Tuning a minibinder against a mitochondrial rRNA methyltransferase

The surface covered by the binder consists of an exposed β-strand, a helix beside it, and a short helical stretch near the end of the target chain. The target is rRNA methyltransferase 1, mitochondrial, from perching birds (Passeriformes), possibly a single domain of it. All structures and binding effects described here are computed predictions, not measurements.

Target sequence: GSEILFGISPCSLALTQSRRDLFRLFLKQSSGPRRLVTSELVLQATARGVPVHHVPRRELDALCKGHVHQGVCLEASPLCYKSLEEDEQPDVGDEESTKRQLIWLVLEQIQDPMNLGALLRSAYFLGVDRVVTSQRNSCPLTPTVSKASAGVMEVFDVYSTDDLQSFLK

Starting minibinder: MRKYTDAEIAEVEAFLEALRSSGPGKGYLVAPDPDDPDGKNTRTFEISDVSPDQPEEVLEFVRFMLRRLER

Predicted complex (target, then binder):
Amino acid sequence: GSEILFGISPCSLALTQSRRDLFRLFLKQSSGPRRLVTSELVLQATARGVPVHHVPRRELDALCKGHVHQGVCLEASPLCYKSLEEDEQPDVGDEESTKRQLIWLVLEQIQDPMNLGALLRSAYFLGVDRVVTSQRNSCPLTPTVSKASAGVMEVFDVYSTDDLQSFLK
Amino acid sequence: MRKYTDAEIAEVEAFLEALRSSGPGKGYLVAPDPDDPDGKNTRTFEISDVSPDQPEEVLEFVRFMLRRLER
């Protein structure tokens, strides 16, 4: 499947990462104060083999369903939470002590995408290494969350688990 | 030297507000225990219990833990 990222920061950060399959970059046709940013986005997309489409503003408005896009949308595969249980397949030994050297943000019952985005942005600012939440969290990692995080969601590994209480021990 | 910049305090205030705005939502920081020189144990700080008048408690925890990690 695919989804539409919107906004300069979410799209730029997604283009610099290897976390998503990237399908098409859409840019507003007009010139203006965004010329340098637009040039950088084109270079990033071209380096990745991502087709660039210059389109009228109303096409961007339709792609983003009325969200603020800043003249930039990117079609990409969705991000999903990483399962904490599946990502833990180490040989016995130092893996557990390595994870204990990290700063984790643990979240429970954060269901509003705007609030999740704000929390991710602040965690990044404060230097938190990883985020984990309960698998029962119903807030998917949507483009709205990425935009609310100022794109930080694109560079953060966010985990889910069935057993958050074991993690908190 | 100032303890914390205006930007650091504002960011933590936004963080606490987003957490409180989440209704039953809770948040915790889990980080290496600074009193364990081998780094084998962790500490948990429940952000949800921080008084709205004292955002510096979050910064003190994070700054203390970051100094240990940057060593």

The binder's first strand pairs with the target's Trp104, Val106 and Glu108 through backbone hydrogen bonds. Its first helix lies along the target helix from Asn115 to Leu126, and its second helix reaches Gln101 and Ile103. Mutations are always in the binder, and residue numbers above 71 always belong to the target. Each variant is built on, and compared with, the best design so far, called the working design.

We begin with Lys26→Arg + Glu60→Asp + Val62→Ile. Lys26 pairs its backbone with Glu108, while in the second helix Glu60 has no steady contact and Val62 only grazes Leu126. The variant outperforms the start in silico and becomes the working design. Arg26 keeps the backbone bond, Asp60 stays clear of the target, and Ile62 packs against Leu126, although binder Glu8 loses Phe125. The extra methyl group at 62 may improve the hydrophobic fit, but its contribution is not isolated.

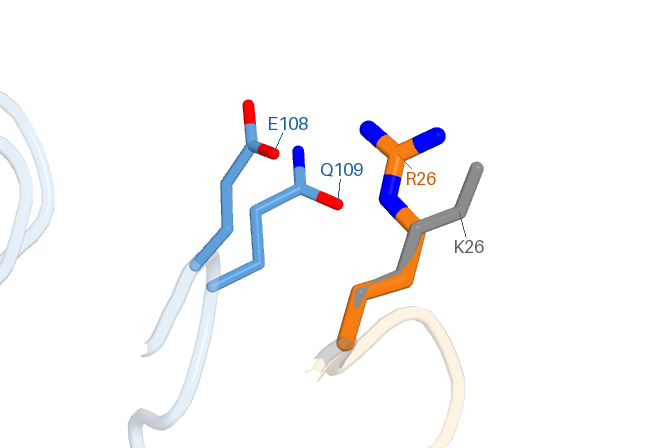
Lys26→Arg near the target's Glu108 and Gln109, with the old side chain gray, the new one orange and target residues blue. Throughout, dashed lines are the polar contacts of just the one model drawn; the description keeps to bonds found in a majority of the models.

Ala18→Val + Val30→Ile + Leu59→Val alters an alanine resting on Asn115 and Leu119, a strand valine that pairs with Trp104 and touches Phe167, and a leucine at the fringe of Leu126. This combination is predicted to be damaging. Val18 adds Ala118 and Ile30 adds Val106, while Val59 has no steady contact. Binder Ser21 loses its hydrogen bond to Asn115 and contacts along the second helix rearrange, suggesting that added bulk shifts the binder.

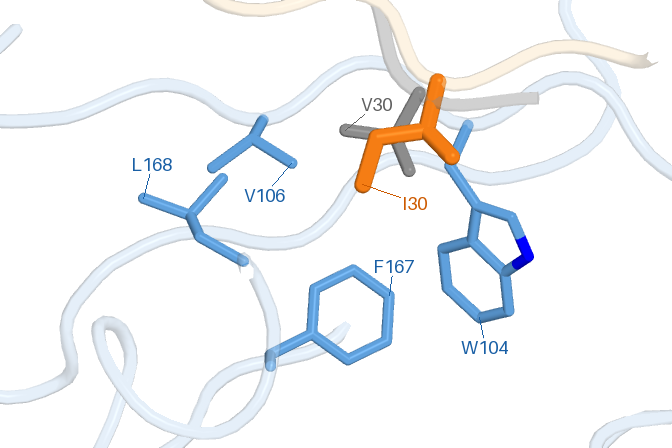
Val30→Ile with target Trp104, Val106, Phe167 and Leu168.

In Asp60→Glu + Ile62→Val + Phe64→Arg, only the isoleucine starts with a steady partner, Leu126. The variant underperforms in silico. Val62 still packs there, Glu60 and Arg64 stay off the target, and binder Leu69 loses Gln101. The contacts explain little; replacing an aromatic ring with a charge may unsettle the binder's own fold.

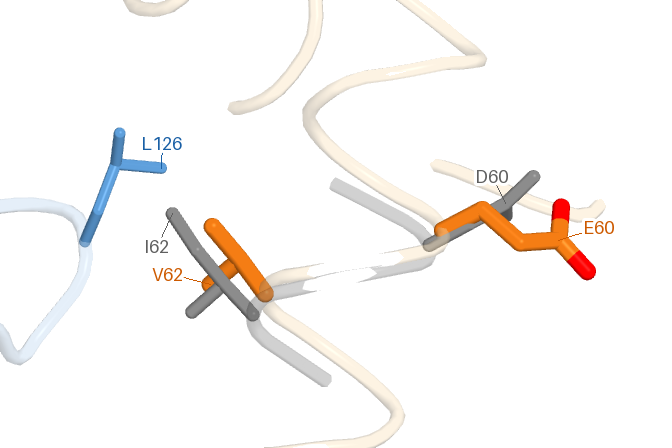
Ile62→Val and Asp60→Glu, with target Leu126.

Val30→Ala + Thr44→Ile + Leu59→Phe changes the valine against Phe167, a second-strand threonine that brushes Leu168, and the leucine near Leu126. The predicted damage is severe. Ala30 keeps its backbone bond but leaves Phe167, Ile44 packs on Leu168 as binder Tyr28 loses it, and Phe59 has no steady contact. Redistributing bulk may spoil the packing around the paired strands or within the binder.

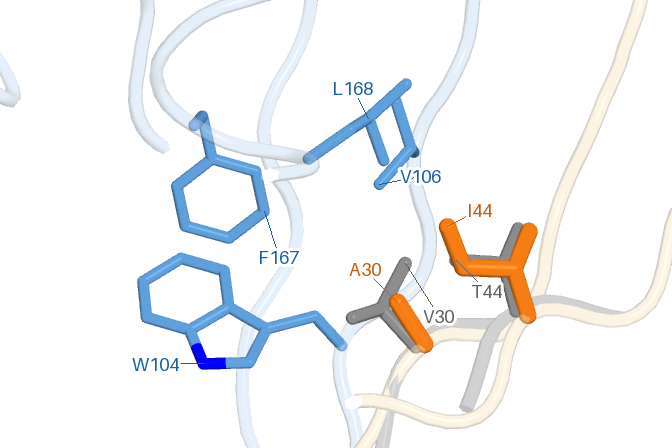
Val30→Ala and Thr44→Ile beside target Trp104, Val106, Phe167 and Leu168.

Glu8→Gln + Glu11→His + Phe15→Met reworks the first helix. Glu8 skims Phe125. Glu11 forms a salt bridge with Arg121, hydrogen-bonds to Ser122 and touches Phe125, and Phe15 sits on Leu105, Leu119 and Ser122. The set is predicted to be advantageous and is carried forward. His11 gives up the salt bridge but bonds to Ser122 and packs on Phe125 and Leu126. Gln8 also reaches Leu126, Met15 keeps the phenylalanine's partners, and binder Ala7 gains Phe125. Neutral side chains probably suit this largely nonpolar patch better than carboxylates, which are costly to strip of water.

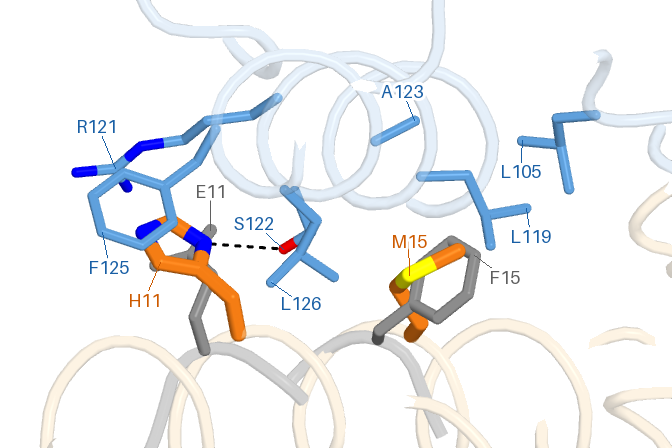
Glu11→His and Phe15→Met among target Leu105, Leu119, Arg121, Ser122, Phe125 and Leu126.

Glu70→Arg reverses a charge in the binder's tail, where the glutamate has no steady partner. In silico it outperforms the working design, which it replaces. Arg70 only brushes Gln101 and Gly127, and binder Met65 now packs on Ile103. The mutation acts alone, so the gain is its own, but such light contacts hardly explain it; longer-range electrostatics may contribute.

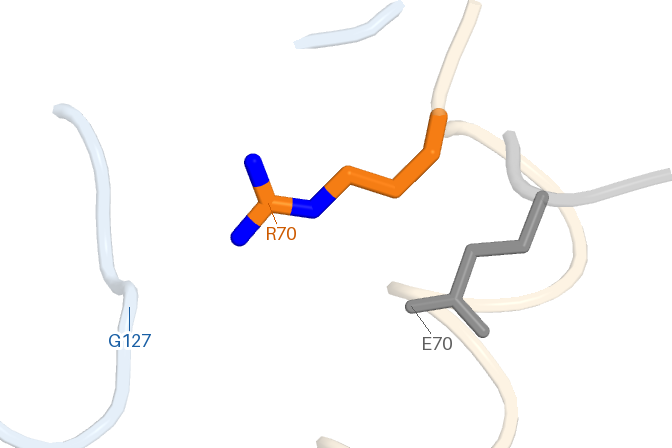
Glu70→Arg near target Gly127, with the old binder laid onto the new pose.

Ala18→Ser + Arg26→Lys + Tyr28→Ser involves the alanine on Asn115 and Leu119, the arginine paired with Glu108, and a well-connected tyrosine. Tyr28 pairs with Val106, packs on Val106, Glu108 and Leu168, and hydrogen-bonds to Glu108. The changes are predicted to be tolerated, without a gain, so the working design stays. Ser18 and Lys26 keep the old contacts, Ser28 retains only the backbone bond, and binder Val30 loses Phe167. Backbone pairing seems to matter more here than the ring.

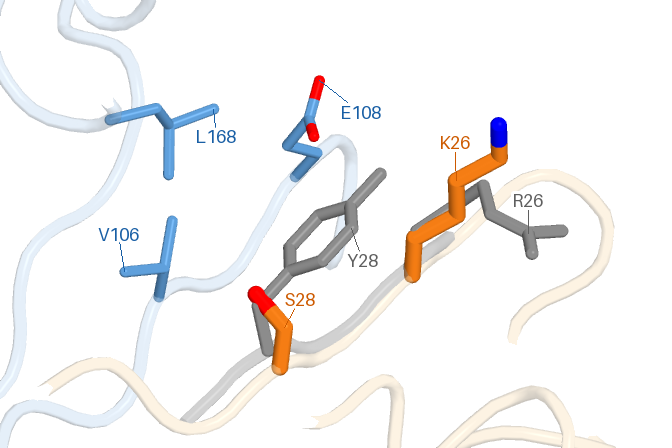
Tyr28→Ser and Arg26→Lys opposite target Val106, Glu108 and Leu168.

With Ala14→His + Leu66→His + Arg71→Lys, the original residues graze Ser122, pack on Ile103 and graze Gln101, respectively. Predicted binding is about unchanged, and the variant is set aside. His14 remains marginal and Lys71 has no steady contact. His66 keeps Ile103 and hydrogen-bonds to the backbone of Gly127, a bond that may merely repay the cost of placing a polar ring there.

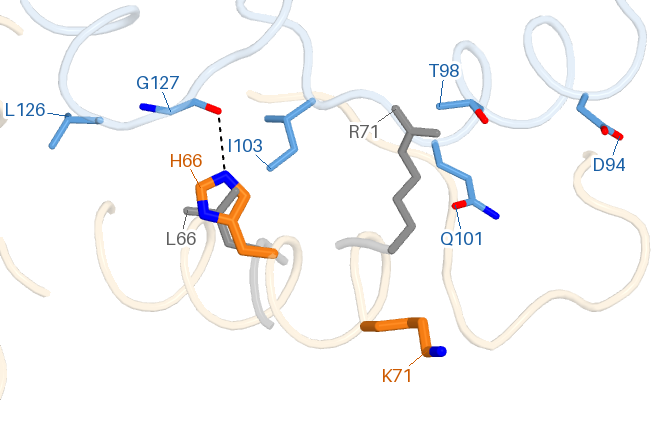
Leu66→His and Arg71→Lys, with target residues including Gln101, Ile103, Leu126 and Gly127.

Ala7→Leu + Leu59→Ile + Ile62→Leu exchanges hydrophobic residues that touch Phe125, approach Leu126 and pack on Leu126, in that order. The variant ties in silico and is not kept. Leu7 still meets Phe125, and Ile59 has no steady contact. Leu62 adds Ile103 while binder Met65 loses it, which looks like an even trade.

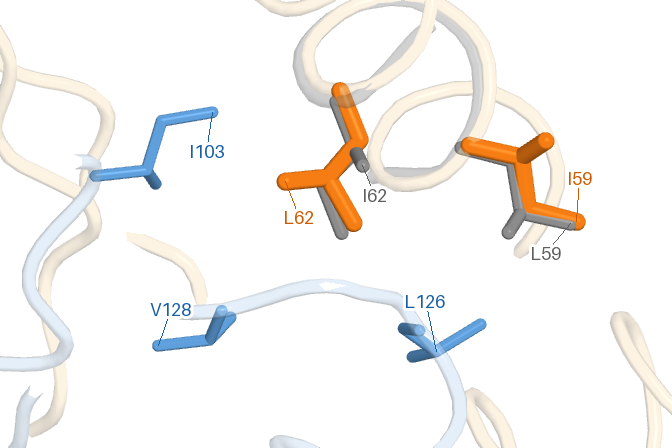
Ile62→Leu and Leu59→Ile near target Ile103, Leu126 and Val128.

Glu46→Asn + Ile62→Leu + Arg71→Gln changes a second-strand residue with no steady contact, the isoleucine on Leu126 and the arginine near Gln101. These mutations are predicted to be neutral and are left behind. Asn46 and Gln71 stay off the target, and Leu62 again takes over Ile103 from Met65. Either isomer apparently serves at position 62.

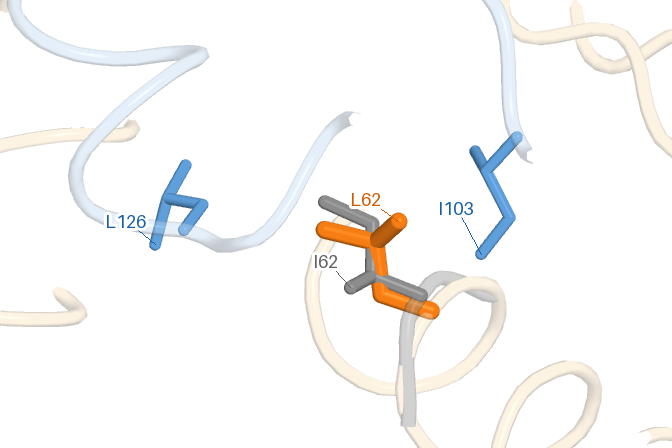
Ile62→Leu with target Ile103 and Leu126.

Thr44→Glu puts a charge where the threonine lightly touches Leu168. It is predicted to be tolerated, leaving the working design in place. Glu44 is equally peripheral and probably stays solvated. Binder Val30 loses Phe167, so that contact seems dispensable by itself.

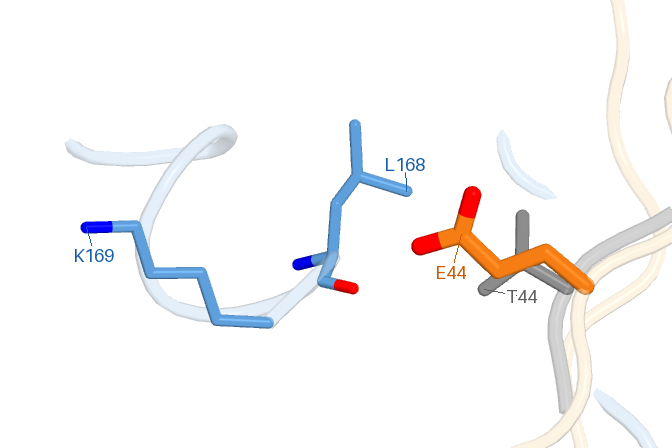
Thr44→Glu near target Leu168 and Lys169.

Tyr28→Asp + Ala31→Pro + Arg71→Gln replaces the tyrosine against Val106, Glu108 and Leu168, a strand alanine on Ile103, and the arginine near Gln101. This variant underperforms drastically in silico. No reliable binding pose emerges, so new contacts cannot be assigned. Aspartate could repel Glu108, and proline, lacking a backbone NH, could distort the pairing strand. The earlier serine at 28 argues against blaming only the missing ring.

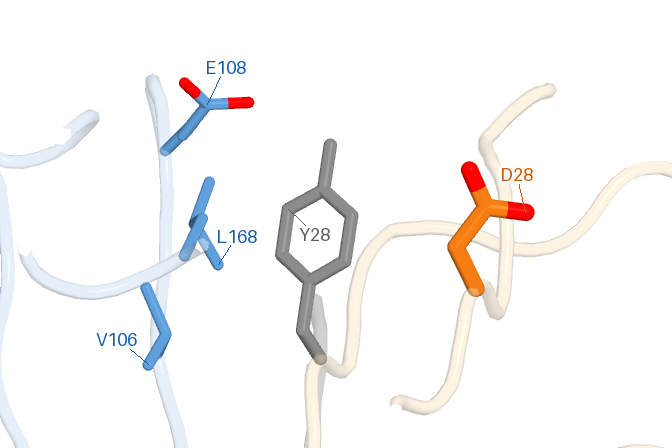
Tyr28→Asp with target Val106, Glu108 and Leu168, the variant laid onto the earlier design's pose.

In Leu19→Ile + Glu46→Asn + Leu66→Gln, the leucines pack on Leu119 and Ile103, respectively, and the glutamate has no steady partner. The prediction is level with the working design, which stands. Ile19 keeps Leu119 and Asn46 stays away. Gln66 trades Ile103 for a hydrogen bond to the backbone of Leu126, while binder Leu59 now packs on Leu126. As with histidine, exposed target backbone seems to accommodate a polar residue at 66.

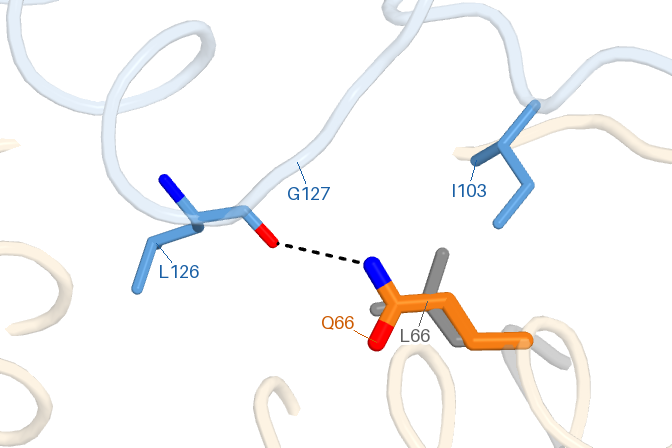
Leu66→Gln beside target Ile103, Leu126 and Gly127.

Arg71→Gln now appears alone, removing a side chain that just reaches Gln101. It makes no appreciable difference in silico and is not adopted. Gln71 has no steady contact, consistent with a terminal residue that contributes little.

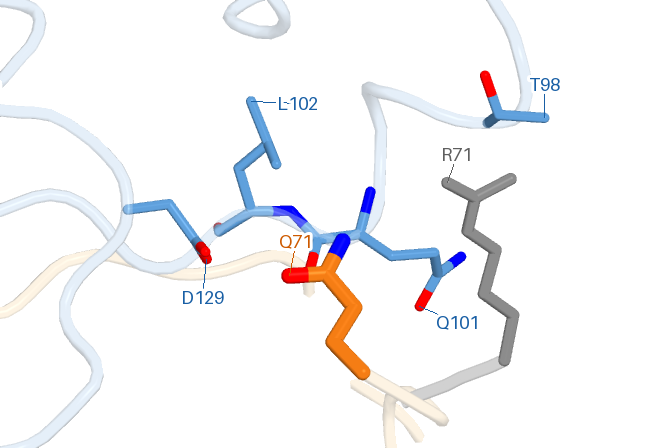
Arg71→Gln with target Thr98, Gln101, Leu102 and Asp129, the old binder laid onto the new pose.

Ala18→Glu + Tyr28→Phe + Leu59→Val changes the alanine on Asn115 and Leu119, the tyrosine bonded to Glu108, and the leucine bordering Leu126. Together they are predicted to be highly damaging. Phe28 keeps its packing and backbone pairing but lacks the hydroxyl bond, which the tolerated serine also failed to make. Glu18 extends to Ala118, Val59 has no steady contact, and binder Ser22 and Ala7 lose Asn115 and Phe125. A large, charged residue at 18 may displace the first helix, although Val59 also appeared in an earlier setback.

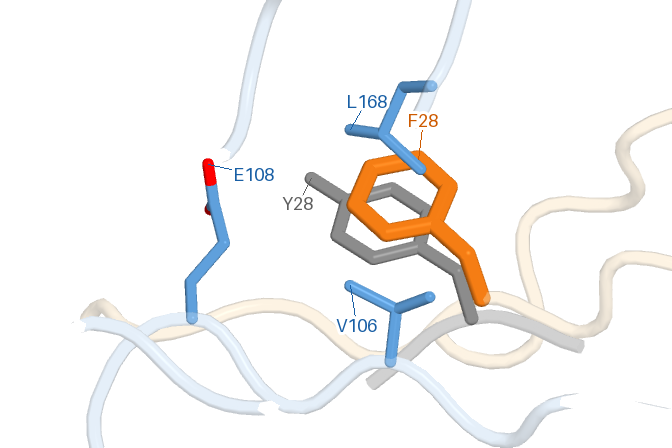
Tyr28→Phe opposite target Val106, Glu108 and Leu168.

Ala7→Tyr + Val12→Glu + Leu69→Phe replaces residues packed on Phe125, Leu126 and Gln101, in that order. In silico the variant falls far below the working design. Tyr7 has no steady contact, Phe69 moves to Ile103, and Glu12 lies against Leu126. Binder Gln8 loses Leu126, and Met15 shifts onto it from Leu105 and Ser122. A carboxylate pressed against leucine is a plausible cause, though the new rings may share the responsibility.

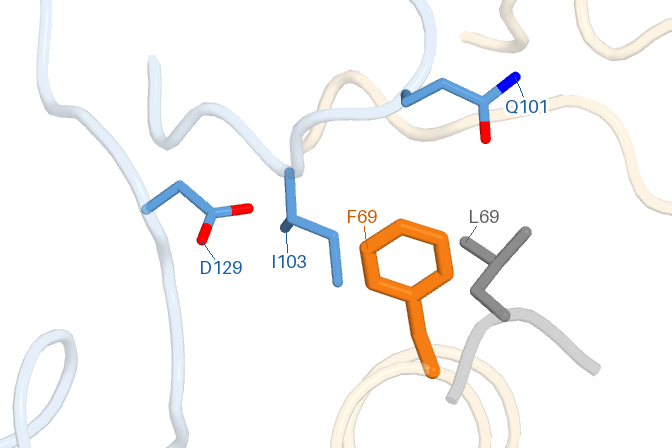
Leu69→Phe with target Gln101, Ile103 and Asp129, the old binder laid onto the new pose.

Leu29→Ile changes the strand residue that packs on Leu105. The swap is predicted to be tolerated but brings no advantage, and the leucine stays. Ile29 keeps the same partner, as one might expect from a hydrophobic side chain of equal size.

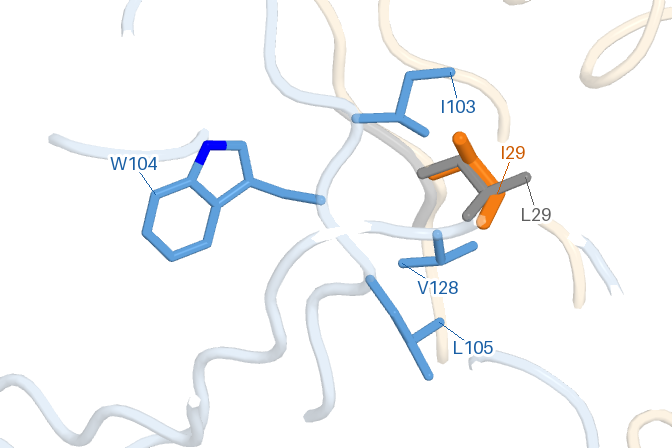
Leu29→Ile among target Ile103, Trp104, Leu105 and Val128.

Ala18→Tyr + Leu29→Trp + Leu66→Val alters the residues on Asn115 and Leu119, on Leu105, and on Ile103. The result underperforms by a wide margin in silico. Tyr18 adds Ala118, Trp29 spreads to Leu126 and Val128, and Val66 keeps Ile103. Binder Thr44 gains a bond to the backbone of Leu168, while Tyr28 loses its packing on Glu108. The large rings probably crowd the interface, so reaching more residues need not mean fitting better.

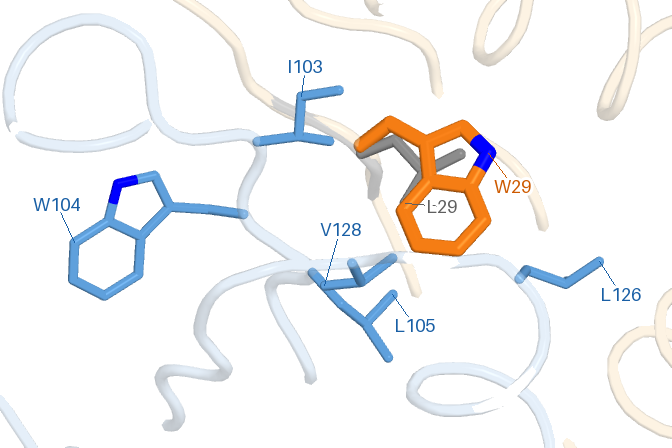
Leu29→Trp among target Ile103, Trp104, Leu105, Leu126 and Val128.

Val12→Ala + Glu13→Arg + Arg71→Gln changes the valine on Leu126, a neighbor with no steady contact, and the arginine near Gln101. Predicted binding holds steady, and the working design is retained. Ala12 barely reaches Leu126, and Arg13 and Gln71 stay off the target. Binder Met15 gains Ala123 and Leu59 gains Leu126, perhaps compensating for the smaller side chain.

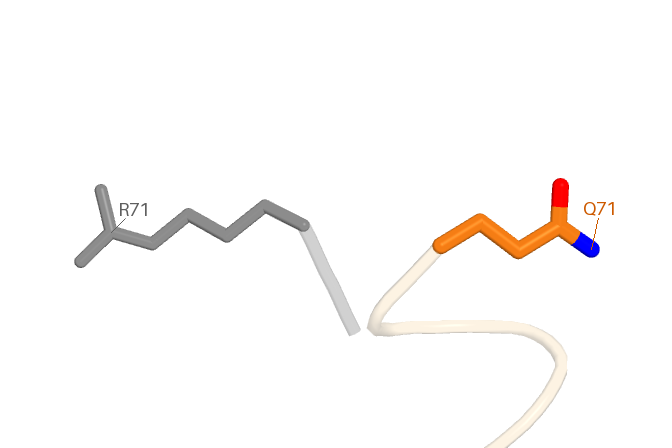
Arg71→Gln, with the old binder laid onto the new pose and no target residue close enough to be drawn.

The best design overall carries Glu8→Gln + Glu11→His + Phe15→Met + Lys26→Arg + Glu60→Asp + Val62→Ile + Glu70→Arg. It greatly outperforms the start in silico, and its interface is predicted with confidence.

Final minibinder: MRKYTDAQIAHVEAMLEALRSSGPGRGYLVAPDPDDPDGKNTRTFEISDVSPDQPEEVLDFIRFMLRRLRR

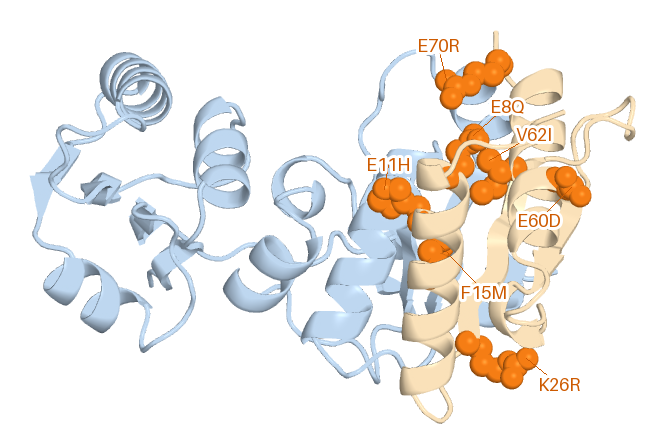
The final complex, with the target pale blue, the binder pale orange and side chains that differ from the start as orange spheres.

For this target, the predictions favor an intact binder strand whose positions 26, 28 and 30 pair with Glu108, Val106 and Trp104. Lysine or arginine serves at 26 and tyrosine or serine at 28, with valine at 30 and leucine or isoleucine at 29 against Leu105. Along the first helix, they favor neutral residues at 8 and 11 toward Ser122, Phe125 and Leu126, a small nonpolar residue at 12, methionine at 15, alanine or serine at 18, and serines at 21 and 22 bonding to Asn115. Toward the binder's end, they favor isoleucine or leucine at 62 against Leu126 and arginine over glutamate at 70, while 66 accepts leucine, histidine or glutamine.

The predictions discourage larger residues at 18, tryptophan at 29, alanine at 30, proline in the pairing strand, and acidic side chains facing Leu126 or Glu108. Each of these warnings comes from variants with several mutations, so it remains an inference about the individual position.